Target: L-fucose mutarotase from Actinomycetes, possibly a single domain of it.

Target sequence: MLLGIDPLLTGELLSALDAMGHSDGICVADAHFPAARLGRRVLDLPGAGTPAVVRAVRSVLPLDDTDPLDLMQPADDGRLPVQDELVTAARLDPAEARMVERHAFYDLAARCFVVVRTGETRTYGNAIVRKGVVPAAREGA

Starting binder: NLDSDDGIRYMRVFRLLRRAADNGGRGPTDYTFNYRLRKLAELYRENRDDPELRRYMEERARELDDIVRRYREAERRRAQ

A model of the two together, with the target as the first chain:
Amino acid sequence: MLLGIDPLLTGELLSALDAMGHSDGICVADAHFPAARLGRRVLDLPGAGTPAVVRAVRSVLPLDDTDPLDLMQPADDGRLPVQDELVTAARLDPAEARMVERHAFYDLAARCFVVVRTGETRTYGNAIVRKGVVPAAREGA
Amino acid sequence: NLDSDDGIRYMRVFRLLRRAADNGGRGPTDYTFNYRLRKLAELYRENRDDPELRRYMEERARELDDIVRRYREAERRRAQ
């Protein structure tokens, strides 16, 4: 554990987040998601839910301007409570989340830099968060 | 006030709608496009008393109509 760093941000996860380039995705996957089949790199956080992991990631990761957050569109359209939690965890307006058809979401996840396999048991509890550019410090002159 | 939270949010959501219309392939579901369109309408209503922001939004009304038209055309093509 480190001062000022969320306990869910393990050294392995921090290393992956730092190594991601601009627009690279991290897929935060629920327990139903085929992470082992699709993920290029898989990290395990079985004791955590996806909103807690997204919140932890967001505490250190700048978000992409274009598509910062992808969520899987439920069969019935609309958003489920777990997805509202994911949007809040990413500190985004709900309008900034992109709902993506299930198979398209699988394709996007397969291209992510890393997949975090969590213990989230609610269905459609998956998110892809995309890394942006760290803002330059504002200078007074 | 274009630098307000709502001004920044409007500009970002508007850009997302434009991009969806420009790239009618894989992308947001129709739910996402419609949600974003409603968000712009909400921001307009909530900021009518901000003259700079209201003017900015009104100046883009014709472009917004074109974005919606182009998206609906792409939507129809996907349905065929």

Every structure and binding outcome here is a prediction, with no measured affinity behind it.

## Step 1: positions 19, 26, 31

With R19E, R26Y and Y31H, the binder is predicted to hold the target far less tightly. Binder Arg19, in helix 1, forms a salt bridge with target Asp67, which glutamate would likely repel. Binder Tyr31, in helix 2, rests against target Gly78, Arg79 and Met99, and histidine offers less surface. The binder's loop residue Arg26 has no lasting contact. The variant cannot be placed reliably, so these explanations are inferences. The starting design remains the incumbent.

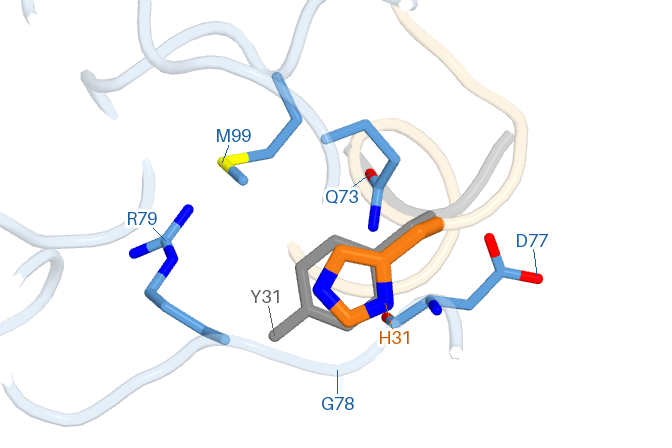
Y31H near target Gly78, Arg79 and Met99, with the old side chain gray, the new one orange and target residues blue. The close-ups each come from a single predicted structure, whose polar contacts are dashed; only those that persist from model to model count as bonds in the text.

## Step 2: positions 26, 36, 39

With R26M, R36F and K39W, predicted binding weakens sharply. In helix 2, binder Arg36 hydrogen-bonds to the backbone of target Ala95 and Ala97, while binder Lys39 pairs with target Asp93. Phenylalanine cannot donate those bonds and tryptophan has no charge, which may be why no clear binding mode emerges. The incumbent stays.

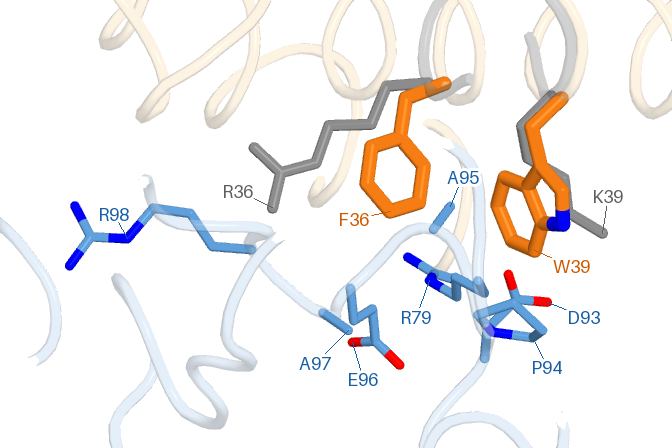
R36F and K39W, overlaid on the earlier pose, near target Asp93, Ala95 and Ala97.

## Step 3: positions 12, 19, 31, 32

The short version for R12L, R19Q, Y31N and T32D: much worse predicted binding. The binder gives up the charges that link Arg12 to target Glu96 and Arg19 to target Asp67. It also loses the Tyr31 ring, and Thr32, which hydrogen-bonds to the backbone of target Met99. Any of these could explain the uncertain docking, and none is kept.

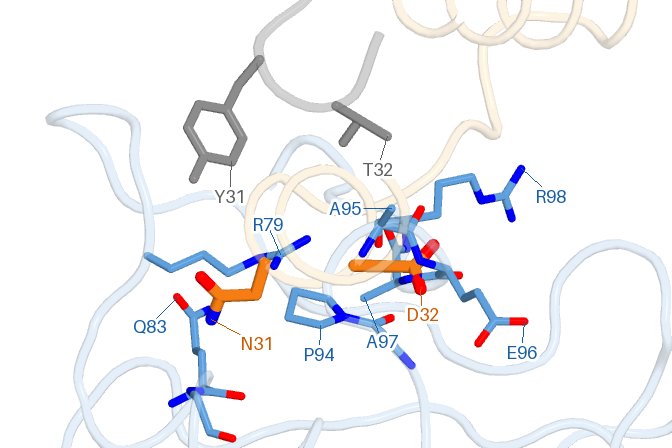
Y31N and T32D, overlaid on the earlier pose, near target Arg79, Pro94 and Ala95.

## Step 4: positions 3, 5, 32

With D3L, D5S and T32L, the modelled binder appears to bind more tightly. Binder positions 3 and 5 make no persistent contact before or after. Leu32 trades the threonine's hydrogen bond for a light brush against target Arg79, Pro94 and Met99.

The binder also shifts. Its Ile8 now meets target Asp65, its Arg9 moves its salt bridge from target Asp93 to Glu96, and its Thr29 leaves target Gln73. Shedding two aspartates may suit this acidic surface, or the new seating may matter more; no substitution is tested alone. This variant becomes the incumbent.

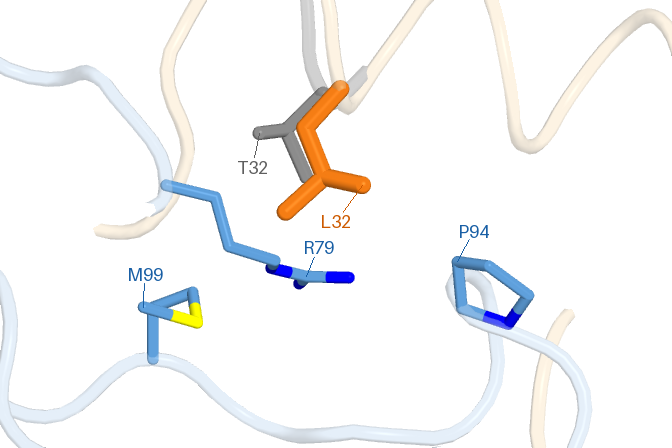
T32L, with the old binder overlaid on the new pose, near target Arg79, Pro94 and Met99.

## Step 5: positions 8, 12, 15, 19

With I8L, R12Q, R15Y and R19I, computed binding falls steeply. In the incumbent, Arg12 bridges to target Glu96, hydrogen-bonds to the backbone of target Asp64 and Asp65, and lies against target Pro68. Glutamine, shorter and neutral, probably cannot span them all. Binder Ile8, Arg15 and Arg19, which meet target Asp65, Thr66 and Asp67 respectively, change too. The variant has no dependable placement and is dropped.

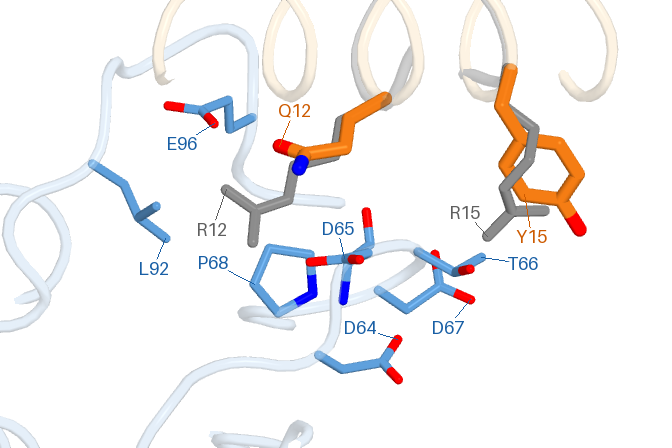
R12Q and R15Y, overlaid on the earlier pose, near target Asp65, Thr66 and Glu96.

## Step 6: positions 5, 12, 13, 32

The short version for S5A, R12E, V13I and L32D: binding is expected to be far worse. Binder Glu12 would face target Glu96 with a like charge, and Asp32 adds another acid near an acidic patch. Ile13 enlarges the binder valine that touches target Ala95. Repulsion is a plausible cause, though the complex is too uncertain to show it. The incumbent stands.

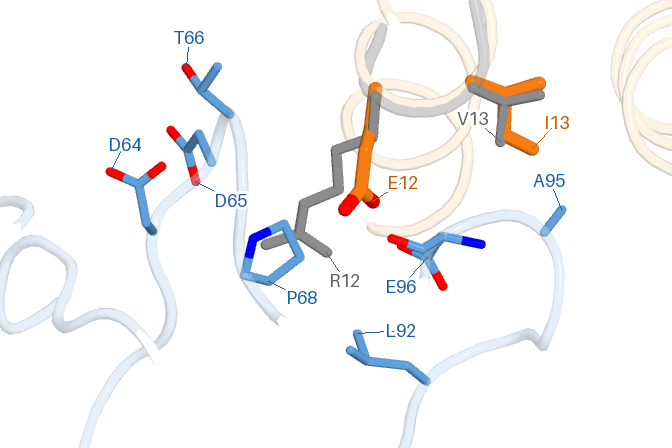
R12E and V13I, overlaid on the earlier pose, near target Asp65, Ala95 and Glu96.

## Step 7: positions 9, 13, 15

With R9H, V13L and R15S, the binder is predicted to bind much less tightly. Histidine, mostly neutral, is unlikely to preserve the salt bridge from binder Arg9 to target Glu96. Binder Ser15 may fall short of target Thr66, while Leu13 may crowd target Ala95. No convincing complex forms, and the set is discarded.

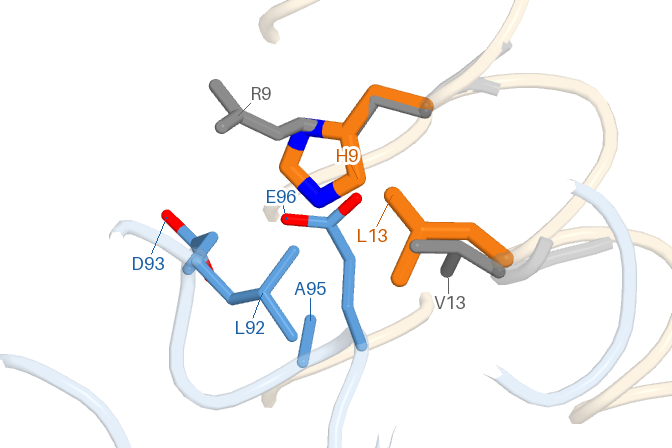
R9H and V13L, overlaid on the earlier pose, near target Asp93, Ala95 and Glu96.

## Step 8: positions 16, 32, 35

With L16I, L32F and Y35E, modelled binding weakens greatly. Binder Tyr35 hydrogen-bonds to target Asp93 and covers target Ala95; glutamate would set acid against acid. Binder Leu16 fits against target Glu96 and Arg98, where isoleucine's earlier branching may sit poorly, and Phe32 adds bulk at a marginal contact. The variant's position is unresolved, and the incumbent stays.

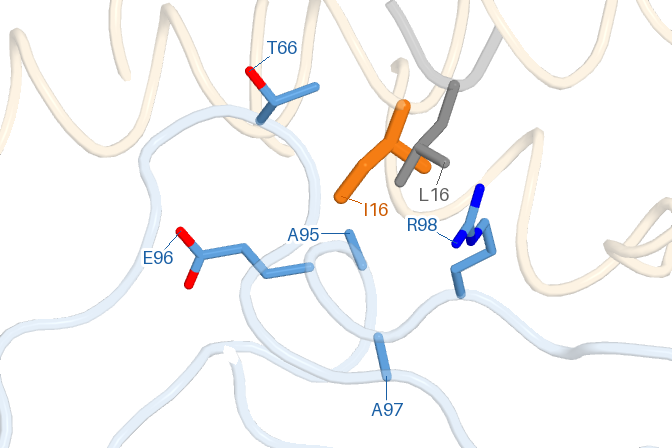
L16I near target Glu96, Ala97 and Arg98.

## Step 9: positions 19, 28, 75, 78

The short version for R19L, P28V, E75K and R78A: better predicted binding. Binder Arg19 pairs with target Asp67 but also sits near the positive target Arg98. Leu19 removes both interactions and only grazes Arg98. Binder Arg15 pairs with Asp67 in the new design, which may make Arg19 dispensable.

Relief of repulsion is an incomplete explanation, since binder Arg15 now approaches target Arg98 and binder Arg36 approaches target Arg79. The binder's loop position 28 and helix 3 positions 75 and 78 have no steady partners before or after, so contacts do not explain any part they play. All four substitutions enter the new incumbent.

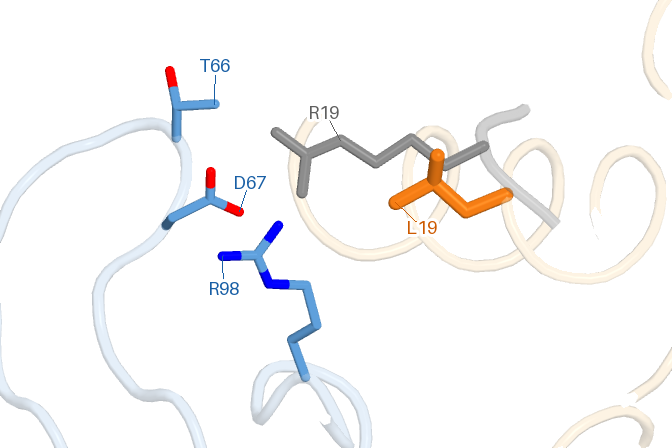
R19L near target Thr66, Asp67 and Arg98.

## Step 10: positions 9, 12, 16

With R9N, R12N and L16W, the modelled binder appears to hold on far less tightly. Binder Arg9 and Arg12 both pair with target Glu96, and asparagine has neither their reach nor their charge. Tryptophan may also overfill the space binder Leu16 occupies. Docking is unreliable, and nothing carries forward.

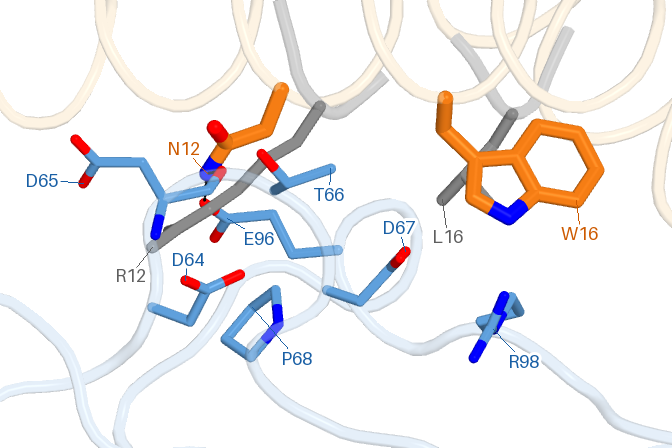
R12N and L16W near target Asp65, Glu96 and Arg98.

## Step 11: positions 9, 12, 16, 27

With R9I, R12N, L16K and G27H, predicted binding drops sharply. The binder again loses the arginines that grip target Glu96, and its Lys16 would bring positive charge toward target Arg98. His27 adds a side chain where the binder's loop skims target Gln73 and Met99. With no trustworthy complex, the lost salt bridges are only a likely cause. The incumbent is unchanged.

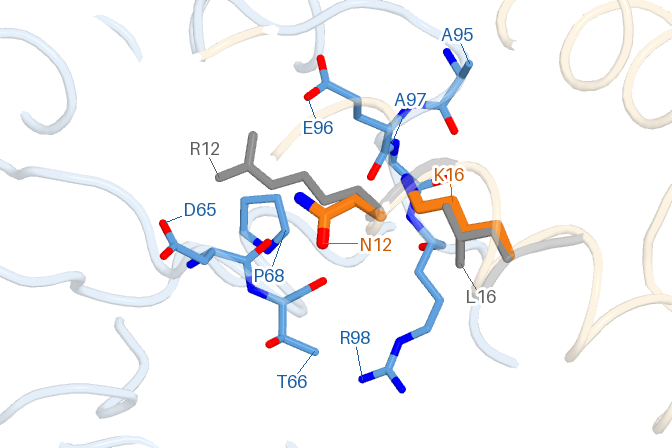
R12N and L16K, overlaid on the earlier pose, near target Asp65, Glu96 and Arg98.

## Step 12: positions 9, 16, 35, 39

The short version for R9H, L16Y, Y35F and K39E: much worse computed binding. Several changes converge on target Asp93: binder Phe35 lacks the hydroxyl that bonds to it, Glu39 reverses the charge that pairs with it, and His9 replaces an arginine lying against it. Binder Tyr16 adds bulk nearby. The variant finds no clear seat and is set aside.

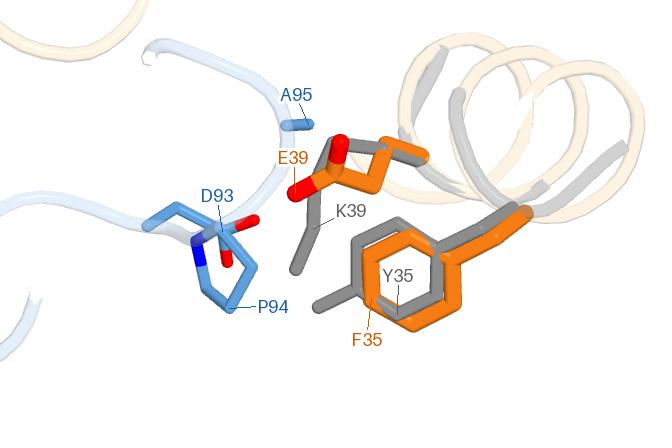
Y35F and K39E, overlaid on the earlier pose, near target Asp93, Pro94 and Ala95.

## Step 13: positions 9, 13, 35, 39

With R9Y, V13I, Y35F and K39R, the binder is expected to bind far less tightly. It docks differently. Binder Tyr9 lies against target Arg91 and hydrogen-bonds to the backbone of target Leu92. Binder Phe35 meets target Asp84, Val87 and Pro94, binder Arg39 meets target Thr88, and Ile13 has no stable partner. These contacts apparently fail to replace the former polar links to target Asp93 and Glu96, even with position 39 still positive. The incumbent stays.

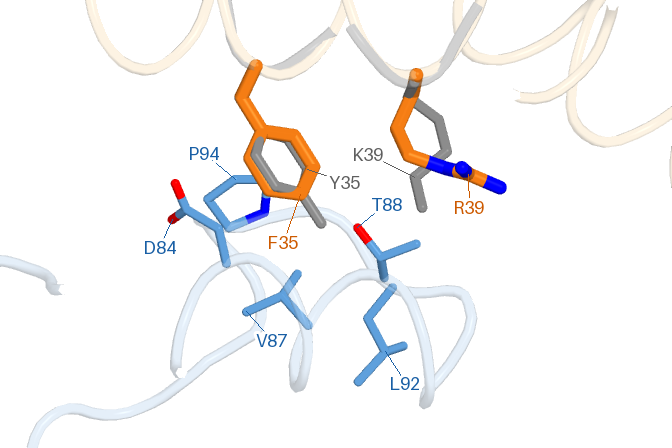
Y35F and K39R, with the old binder overlaid on the new pose, near target Asp84, Val87, Thr88 and Pro94.

## Step 14: positions 13, 15, 36

With V13T, R15K and R36F, modelled binding weakens severely. Binder Lys15 keeps a charge for target Asp67, and Thr13 adds polarity beside target Ala95. Phe36 cannot make the arginine's bonds to the target backbone at Ala95 and Ala97. As in step 2, that is a suspect, but it is not isolated and the placement is doubtful. The variant is dropped.

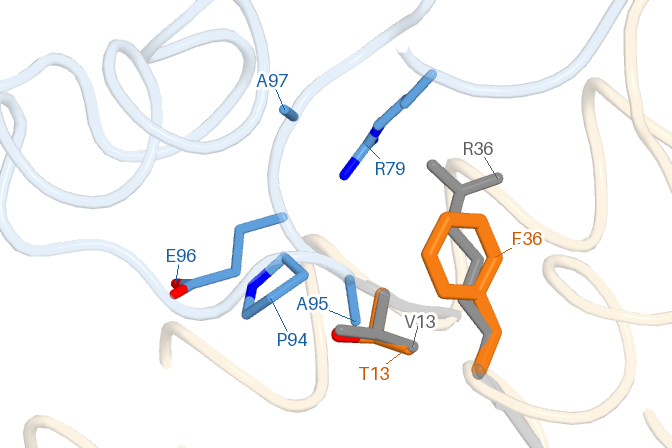
R36F and V13T, overlaid on the earlier pose, near target Arg79, Ala95 and Ala97.

## Step 15: positions 16, 32, 36

The short version for L16R, L32Q and R36L: far worse predicted binding. Binder Leu36 removes a like charge near target Arg79, but also the backbone hydrogen bonds. Binder Arg16 may repel target Arg98, and Gln32 makes a faint contact polar. No settled complex results, and the incumbent remains.

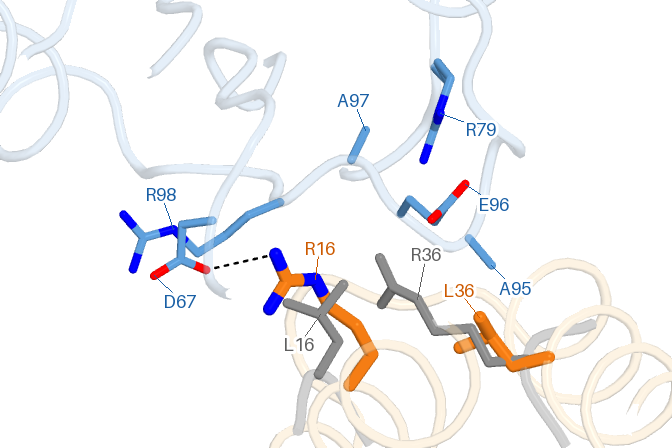
L16R and R36L near target Arg79, Ala95, Ala97 and Arg98.

## Step 16: positions 9, 13, 16

With R9L, V13L and L16Y, the computed grip on the target is much looser. Binder Leu9 cannot pair with target Glu96. Larger side chains at binder positions 13 and 16 may push helix 1 away from target Ala95, Glu96 and Arg98, though the geometry is too uncertain to confirm this. None is retained.

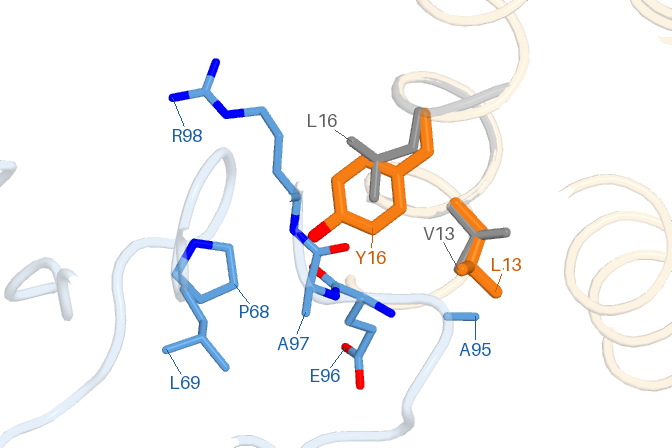
L16Y and V13L, overlaid on the earlier pose, near target Ala95, Glu96 and Arg98.

## Step 17: positions 15, 16, 39

With R15V, L16K and K39V, predicted binding declines steeply. Valines cannot maintain the salt bridges from binder Arg15 to target Asp67 and from binder Lys39 to target Asp93, so helices 1 and 2 probably both lose an anchor. Binder Lys16 again puts charge beside target Arg98. The binding mode is undefined, and the incumbent stands.

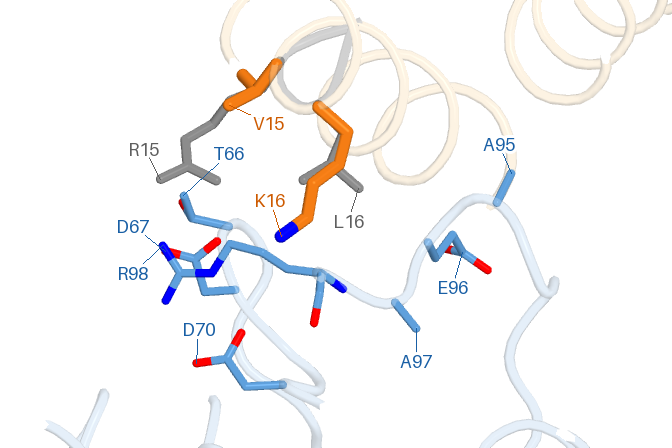
L16K and R15V, overlaid on the earlier pose, near target Thr66, Asp67 and Arg98.

## Step 18: positions 15, 35, 36, 39

The short version for R15I, Y35R, R36K and K39R: binding is expected to be much worse. Binder Ile15 cannot pair with target Asp67, and Arg35 removes the ring over target Ala95. The swaps at binder positions 36 and 39 keep charge but alter reach and hydrogen bonding. Net charge is unchanged, yet no reliable complex appears, suggesting that side-chain shape and placement matter. The incumbent is kept.

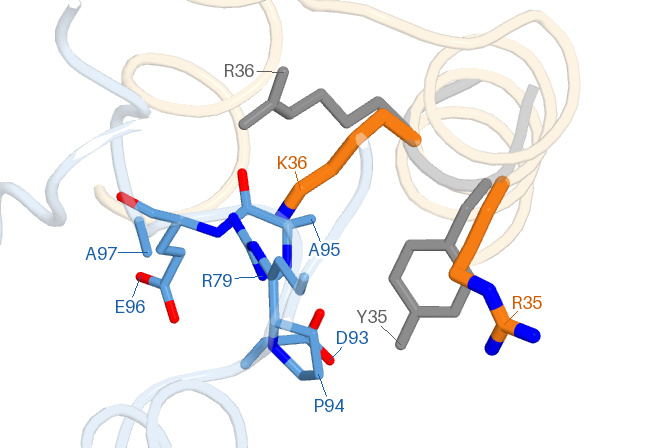
R36K and Y35R, overlaid on the earlier pose, near target Asp93, Ala95 and Ala97.

## Final design

The best design comes from step 9 and carries D3L, D5S, R19L, P28V, T32L, E75K and R78A. It is predicted to bind far better than the start, with a confidently modelled interface.

Final sequence: NLLSSDGIRYMRVFRLLRLAADNGGRGVTDYLFNYRLRKLAELYRENRDDPELRRYMEERARELDDIVRRYREAKRRAAQ

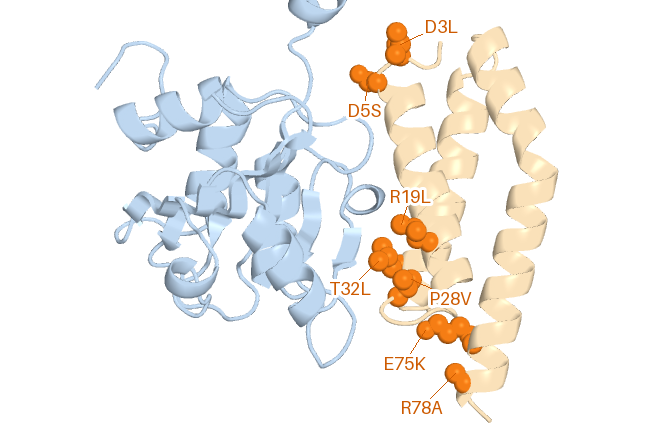
The final complex, with the target pale blue, the binder pale orange and side chains that differ from the start as orange spheres.

The predictions favor long, positive binder side chains facing the target's acids: Arg9 and Arg12 for Glu96, Arg15 for Asp67, and Lys39 for Asp93. They also favor hydrogen-bond donors, with binder Arg12 and Arg36 reaching the target backbone and Tyr35 reaching target Asp93. Modest aliphatic side chains complete the fit: binder Ile8 against target Asp65, Val13 against target Ala95, and Leu16 against target Glu96 and Arg98.

Both predicted gains leave these residues intact and change the periphery, including leucines at binder positions 19 and 32. Because substitutions always come in groups, each preference is an inference. On that basis, the predictions argue against neutralizing or reversing the anchoring charges, removing the donors at binder positions 35 and 36, enlarging Val13, and putting bulk or charge in place of Leu16.